Side-chain changes in a minibinder for the UPF0225 protein SAMN02745181_3375

The site on the UPF0225 protein SAMN02745181_3375 posed a mixed chemical problem. Aromatic and aliphatic side chains, which can be buried, lay among arginines and other polar groups, which need water or a partner. A helical minibinder of 69 residues was changed one position at a time, and each variant was compared with the working design, the best so far. All structures and binding outcomes were computed rather than measured.

Target sequence: MEENEAPREEESQEENNQERVLRIRLRTECPCGSGKAYVDCCRDYHTGKRAPETAEQLMRSRYTAYFFRLADYLVGTQHPDTRPRGIREELEQTMPDMMWRSLKILSTSKGQKADNKGKVEFVATLHHEGKLLQHHEKSRFKKLKGKWKYLDAKG

Starting binder: DEERLKELIKEFLEQIREFFKDNPFNIETIVEAYVIYYAFAKENKMSYEEQSEVLKELPKFLKEVKKKQ

Predicted complex (target, then binder):
């Protein structure tokens, strides 16, 4: 297929643009920065087909949920001991004003498949109110009934 | 400008509306709506301010789609 070549009839260009959009959609790189397509990375965690096996996988899936504004996933993956009342409404009010740009994992401590606790240190960048900002966090994670949950930023 | 922004929002939301005519409302299609947004922003070479304003409309529209399912 040759659409990469600057197609140039009005009708032909419209069809090639639609094909290009569909191909991007099917192969959209996961926003978490893993290098995998979303469908091969965070999608199964978001749909519930699989659970994250490590704290890092959970952290990446939560970042991607912020990127796609999946508030229910963020609420469900936060540990009940640290989940504020009204968190879903708060997320829905605040997430639209944030345009997340990138995520970089700096380090991890425990949080592997066999562990019950873990920490992940990361930097994420975002645009908010016309400014490019960095969010640096050391996040704590803990298993609840065998599933990783986010605790807080007190790592 | 303001008139261009109104046209961008209108055109974008029409694409999302057309998408949901043929697709159910679920996590995968919510994600796809955001992917459509990013492709739309790129195709129209939108400024940062245009991107921010158009993107804010998507969650509002998705709430309306959810209410109608």
């Amino acid at each position: 297929m040759e659409e990469n070549e600057a197609p140039r009839e009005e009708e032909s260009q419209e069809e090639n643009n639609q094909e290009r959009v569909l191909r991007i959609r099917l192969r959209t790189e996961c926003p978490c920065g893993s290098g995998k397509a979303y469908v091969d990375c965070c999608r199964d965690y978001h749909t519930g087909k699989r659970a994250p096996e490590t704290a890092e996988q959970l952290m990446r899936s939560r970042y991607t949920a912020y990127f796609f504004r999946l508030a229910d996933y963020l609420v469900g993956t936060q540990h009940p001991d640290t989940r504020p009342r009204g968190i879903r409404e708060e997320l829905e009010q605040t997430m639209p004003d944030m345009m997340w740009r990138s995520l970089k994992i700096l380090s991890t401590s425990k949080g592997q498949k066999a562990d019950n606790k873990g920490k992940v240190e990361f930097v994420a960048t975002l645009h908010h109110e016309g400014k490019l900002l960095q969010h640096h966090e050391k996040s704590r994670f803990k298993k609840l009934k065998g599933k990783w949950k986010y605790l807080d930023a007190k790592g | 400008d303001e008139e261009r922004l109104k046209e961008l929002i209108k055109e974008f939301l029409e694409q999302i509306r057309e998408f949901f005519k043929d697709n159910p409302f679920n996590i995968e299609t919510i994600v796809e709506a955001y992917v459509i947004y990013y492709a739309f922003a790129k195709e129209n070479k939108m400024s940062y301010e245009e991107q921010s304003e158009v993107l804010k409309e998507l969650p509002k529209f998705l709430k309306e789609v959810k209410k109608k399912q």

Round 1 made the change Thr29→Ser in the binder's second helix, where the threonine had no steady target contact. Relative to the starting design, predicted affinity was lowered. Serine made no lasting contact either, and the binder shifted on the target. The contacts did not explain the loss.

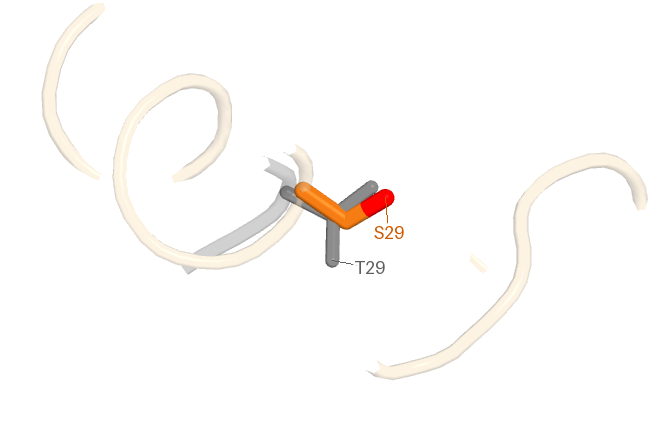
Binder Thr29→Ser, with the old side chain gray and the new one orange; target residues, blue in the close-ups, were too distant to draw here. The close-ups each come from a single predicted structure, whose polar contacts are dashed; the text counts only contacts that most of the models share.

Round 2 tested Glu28→Asn in the same helix, replacing a salt bridge partner of target Arg43. In silico, the change weakened binding. Asparagine only grazed target Thr47, and the binder moved, gaining packing through its Val35 and Tyr38 but losing some through Ile27, Val31 and Pro59. A neutral amide probably could not replace the charge pairing.

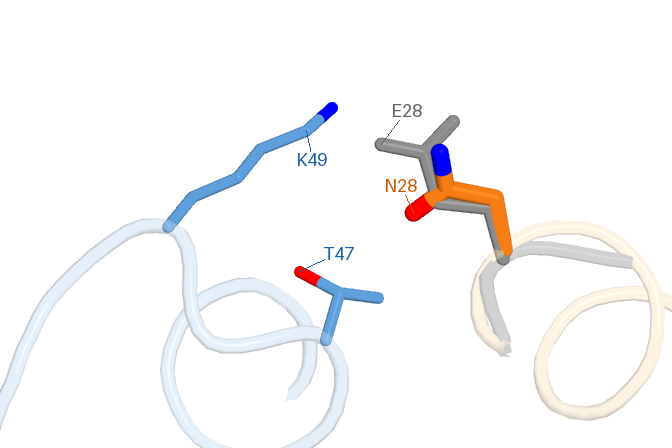
Binder Glu28→Asn beside target Thr47 and Lys49, with the old binder laid onto the new pose.

Round 3 introduced Ser52→Phe in the third helix, where the serine lightly touched target Met99. The affinity prediction was a decline from the working design. The ring lay against target Asp97 and Met99, but binder Ile27 lost target His46, so the local gain may have come at a cost elsewhere.

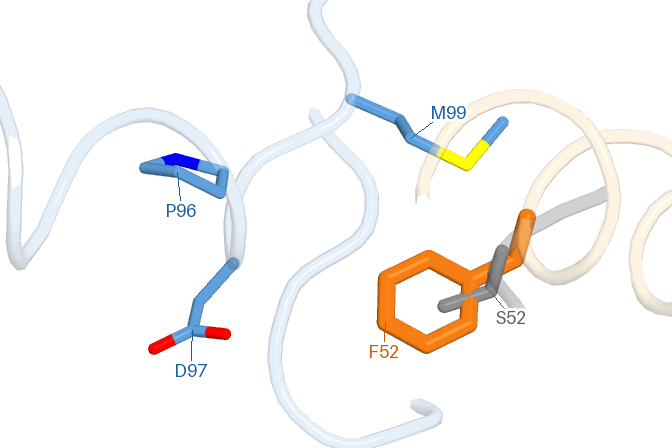
Binder Ser52→Phe with target Pro96, Asp97 and Met99.

In round 4, Glu28→Ala replaced the glutamate paired with target Arg43. The mutant showed diminished binding in the model. Alanine just reached target Thr47, and the binder shifted, forming new contacts that included a salt bridge from its Glu43 to target Arg20. Both neutral replacements thus suggested that target Arg43 needed an acidic partner.

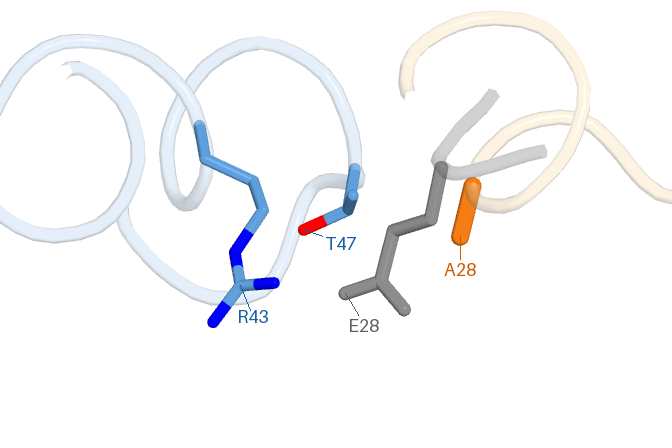
Binder Glu28→Ala with target Arg43 and Thr47.

Round 5 examined Tyr37→His in the second helix, where the tyrosine brushed target Met99. The change was predicted to impair binding. Histidine held no steady contact, and the pose moved. So light a contact hardly explained the loss, although the larger ring may have supported the binder's own fold.

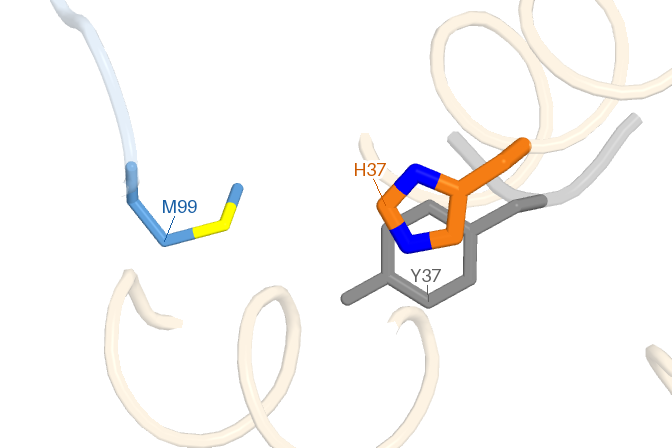
Binder Tyr37→His with target Met99.

Round 6 considered Glu32→Asp, shortening a second-helix side chain that lay against target Arg25 and formed a salt bridge with it. Predicted affinity was raised, and the change entered the working design. In a shifted pose, aspartate bridged both target Arg25 and Arg43, while binder Glu28 gave up its bridge to Arg43. The first helix also engaged, with binder Gln15 hydrogen bonding to target Arg20 and binder Phe19 meeting target Val21. The shorter, less flexible side chain probably held its charge where both arginines could share it.

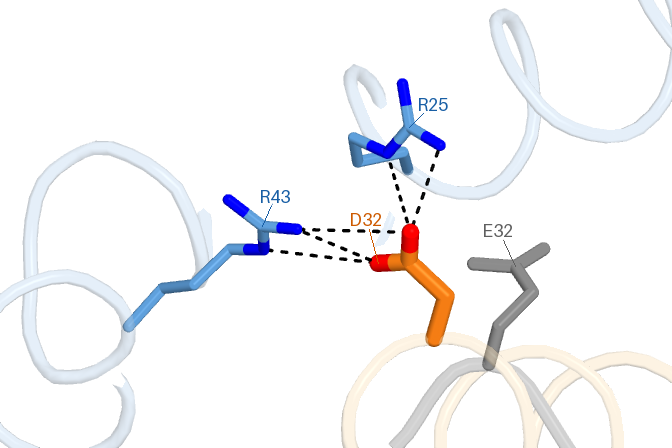
Binder Glu32→Asp with target Arg25 and Arg43.

Round 7 tested Gln51→Arg in the third helix, where the glutamine rested on target Met99. In silico, affinity increased, and the change was kept alongside Asp32. Arginine scarcely touched Met99, while binder Tyr38 gained packing on target Pro31. The benefit was possibly indirect, since the arginine's own contacts did not account for it.

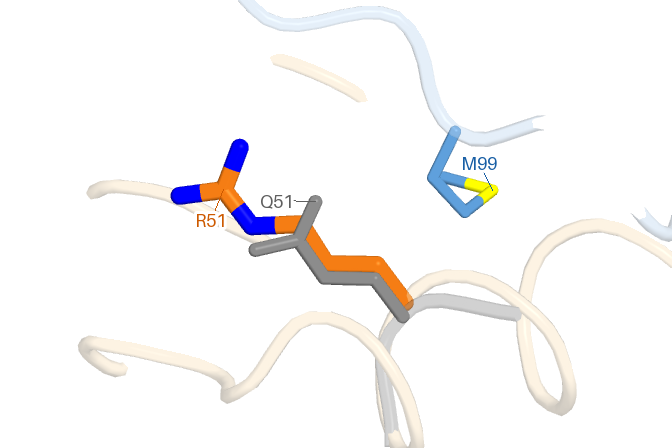
Binder Gln51→Arg with target Met99.

In round 8, Tyr38→Phe removed the hydroxyl from a second-helix ring that nestled against target Thr28, Pro31, Phe67 and Phe68. The affinity prediction was a large decline. Of those partners, phenylalanine kept only Phe67. The binder shifted, and its Asp32 lost the bridge to target Arg43. The hydroxyl apparently helped seat the ring, although no hydrogen bond was identified for it.

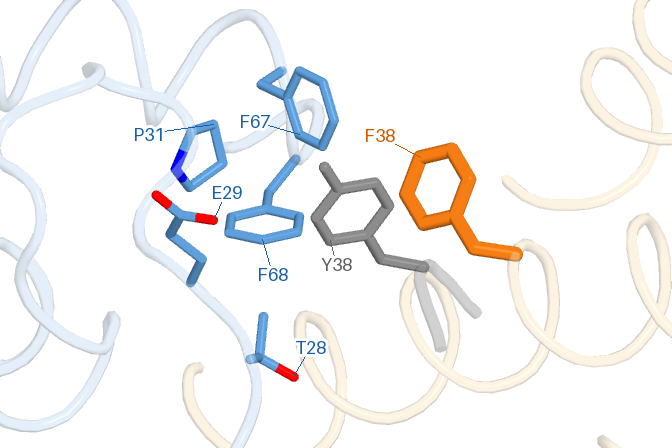
Binder Tyr38→Phe with target Thr28, Glu29, Pro31, Phe67 and Phe68.

Round 9 revisited Ser52→Phe, now that the serine hydrogen bonded to the backbone of target Pro96 and contacted target Met99. The mutant's computed binding was essentially preserved, and serine stayed. The ring spread over target Asp97, Met98, Met99 and His127, perhaps offsetting the lost hydrogen bond. The contrast with round 3 suggested that the effect depended on the surrounding design.

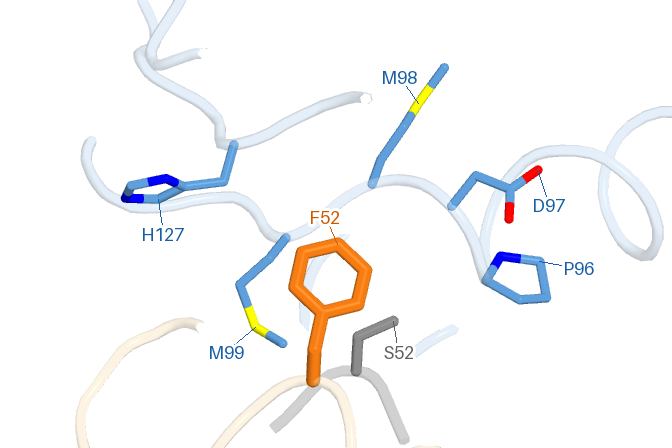
Binder Ser52→Phe with target Pro96, Asp97, Met98, Met99 and His127.

Round 10 examined Glu18→Ala in the first helix, where the glutamate grazed target Asn17. The change left predicted binding about where it was and was not kept. Alanine made no steady contact, consistent with a peripheral position that contributed little.

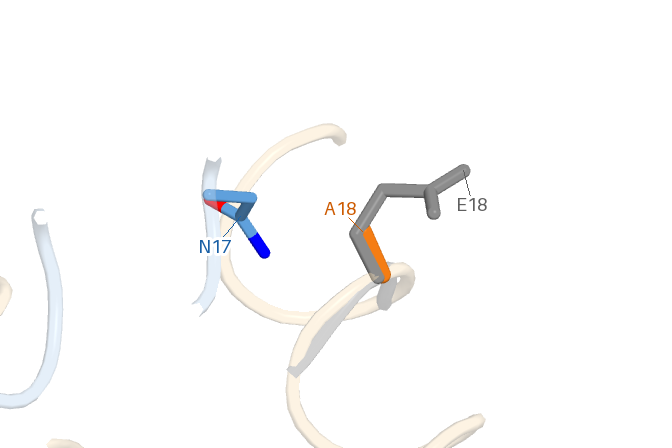
Binder Glu18→Ala with target Asn17.

Round 11 considered Ser52→Trp, at the serine that touched target Met99 and bonded to the target Pro96 backbone. Relative to the working design, predicted affinity was greatly lowered. Tryptophan covered target Asp97, Met98 and Met99, but binder Tyr34, Val35 and Tyr38 each lost a packing partner. The indole was probably too bulky to fit without disturbing the second helix, and neither aromatic tried here had improved on serine.

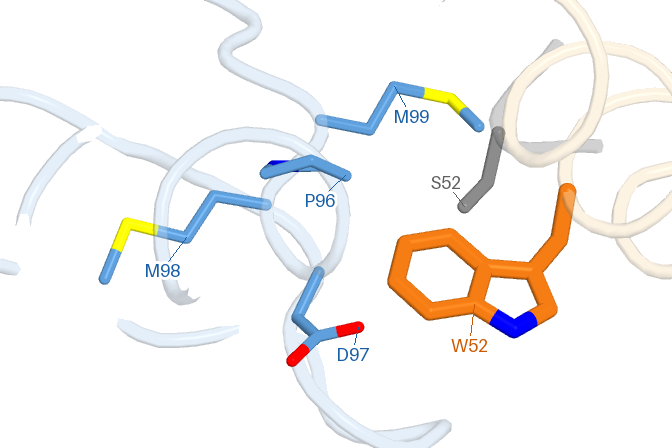
Binder Ser52→Trp with target Pro96, Asp97, Met98 and Met99.

Round 12 tested Tyr48→Gln in the third helix, where the ring lay against target Arg101 and His127. In silico, affinity fell sharply. Glutamine reached target Met99 and His127 but not Arg101, and binder Tyr38 lost target Pro31. A flexible amide was likely a poor substitute for a flat aromatic face next to arginine and histidine.

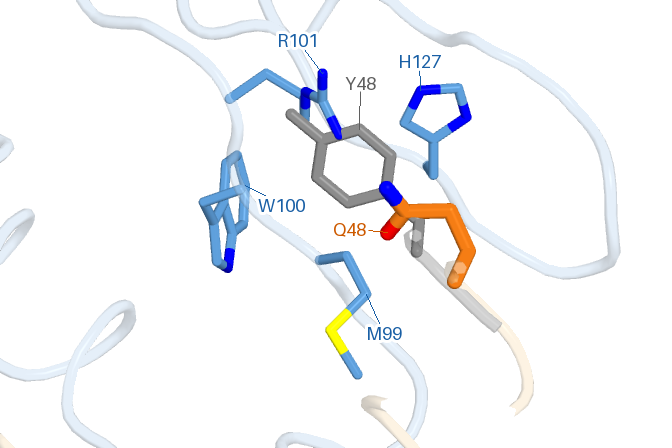
Binder Tyr48→Gln with target Met99, Trp100, Arg101 and His127.

Round 13 introduced Ile27→Thr in the second helix, where the isoleucine rested on target Thr47. The affinity prediction was a steep drop. Threonine still touched Thr47, but binder Gln15 and Phe19 lost target Arg20 and Val21, and binder Val35 lost target Thr28. The smaller, more polar side chain may have anchored this end of the helix less well.

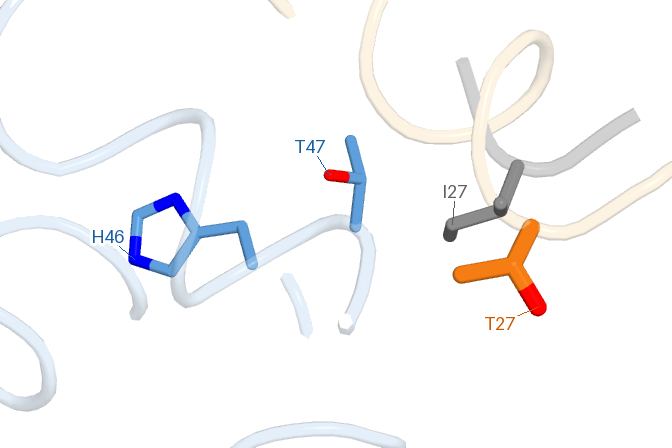
Binder Ile27→Thr with target His46 and Thr47.

In round 14, Pro59→Asp replaced a third-helix proline that by then had no steady target contact. The mutant showed enhanced binding in the model and became the working design. Aspartate formed a salt bridge with target Arg69, binder Val31 and Ile36 gained target Leu70 and Val21, and binder Glu28 gained a backbone hydrogen bond with target Arg43. The new charge pair was the likely cause, though removing a proline may also have steadied the helix.

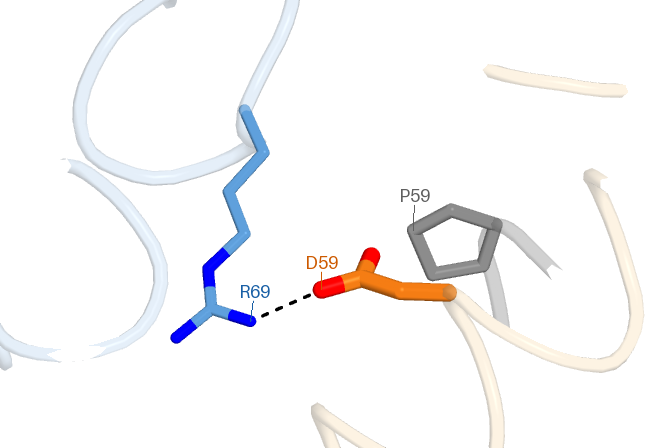
Binder Pro59→Asp with target Arg69.

Round 15 examined Glu28→Phe. Besides its backbone hydrogen bond with target Arg43, the glutamate now touched target Thr47 and formed a salt bridge with target Lys49. The change did not appreciably move predicted binding and was not adopted. Phenylalanine retained only the Thr47 contact. With binder Asp32 pairing with Arg43, the acid needed here in the early rounds seemed to have become dispensable.

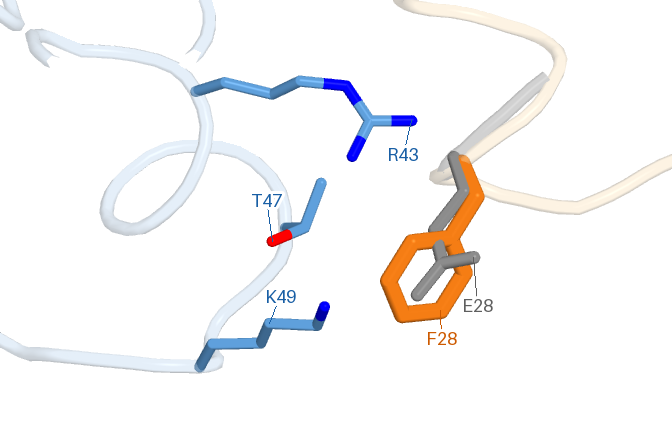
Binder Glu28→Phe with target Arg43, Thr47 and Lys49.

Round 16 considered Ile27→Lys, again at the binder's contact with target Thr47. Predicted affinity was lowered. Lysine kept that contact, but binder Glu28 and Val31 lost their contacts with target Arg43, and the first helix changed partners. Together with the threonine result, this suggested that reaching Thr47 was not enough and that a hydrophobic side chain suited the position.

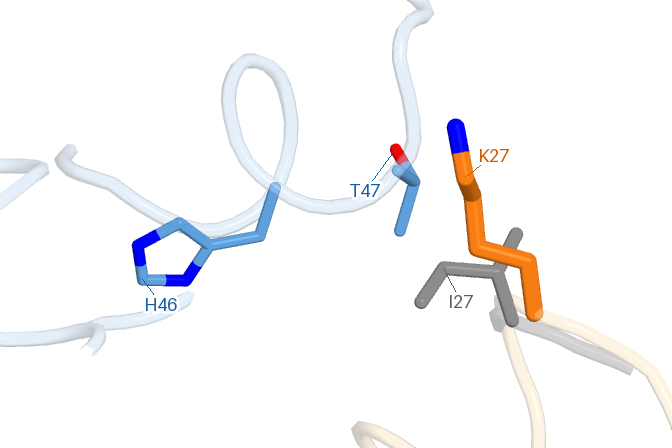
Binder Ile27→Lys with target His46 and Thr47.

Round 17 tested Gln15→Ile in the first helix, where the glutamine now only skimmed target Arg20. In silico, affinity was about unchanged, and glutamine was retained. Isoleucine found no steady partner, so the marginal contact had probably been worth little.

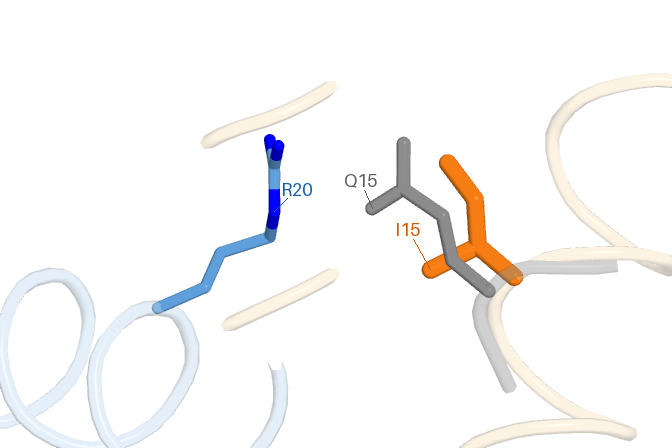
Binder Gln15→Ile with target Arg20.

In round 18, Glu28→Lys reversed the charge of the residue that contacted target Arg43, Thr47 and Lys49. The affinity prediction showed no real departure from the working design, which was kept. Lysine, like phenylalanine, touched only Thr47, suggesting again that the bridge to Lys49 added little.

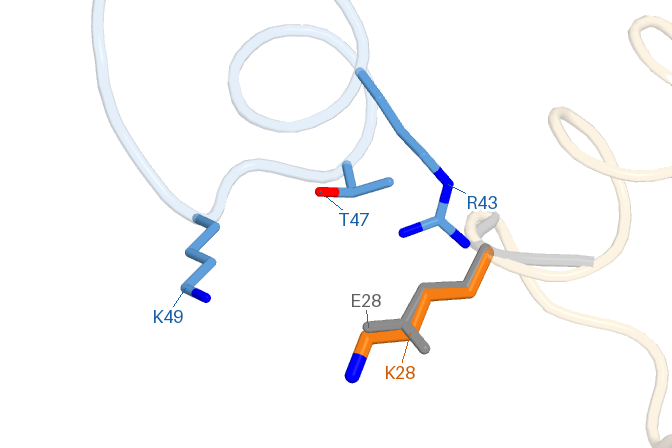
Binder Glu28→Lys with target Arg43, Thr47 and Lys49.

The best design overall came from round 14 and carried Glu32→Asp, Gln51→Arg and Pro59→Asp. It was predicted to bind far better than the starting design, and its interface was modelled with confidence.

Final binder: DEERLKELIKEFLEQIREFFKDNPFNIETIVDAYVIYYAFAKENKMSYEERSEVLKELDKFLKEVKKKQ

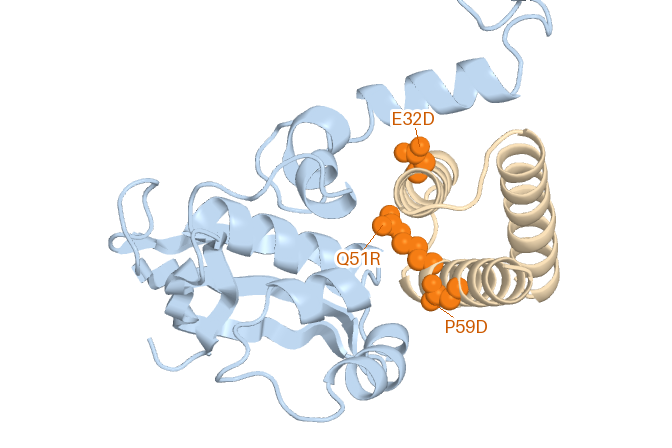
The whole final complex, with the target pale blue, the binder pale orange and the side chains that differed from the start as orange spheres.

The predictions favored acidic side chains facing the target's arginines: a short aspartate at binder position 32 for Arg25 and Arg43, and another at 59 for Arg69. They favored tyrosine at binder position 38 against target Thr28, Pro31, Phe67 and Phe68, tyrosine at 48 against target Arg101 and His127, and hydrophobic isoleucine at 27 against target Thr47. Binder Val31, Tyr34, Val35 and Leu55 supplied further packing but were never varied. Arginine was preferred to glutamine at binder position 51, for unclear reasons.

The predictions argued against removing the hydroxyl of binder Tyr38 or the ring of Tyr48, placing polar residues at 27, crowding 52 with tryptophan, or leaving target Arg43 without an acidic partner. Binder Thr29 and Tyr37 were also better left alone despite touching little. Binder positions 15 and 18 tolerated the changes tried, as did 28 in the design that carried both aspartates.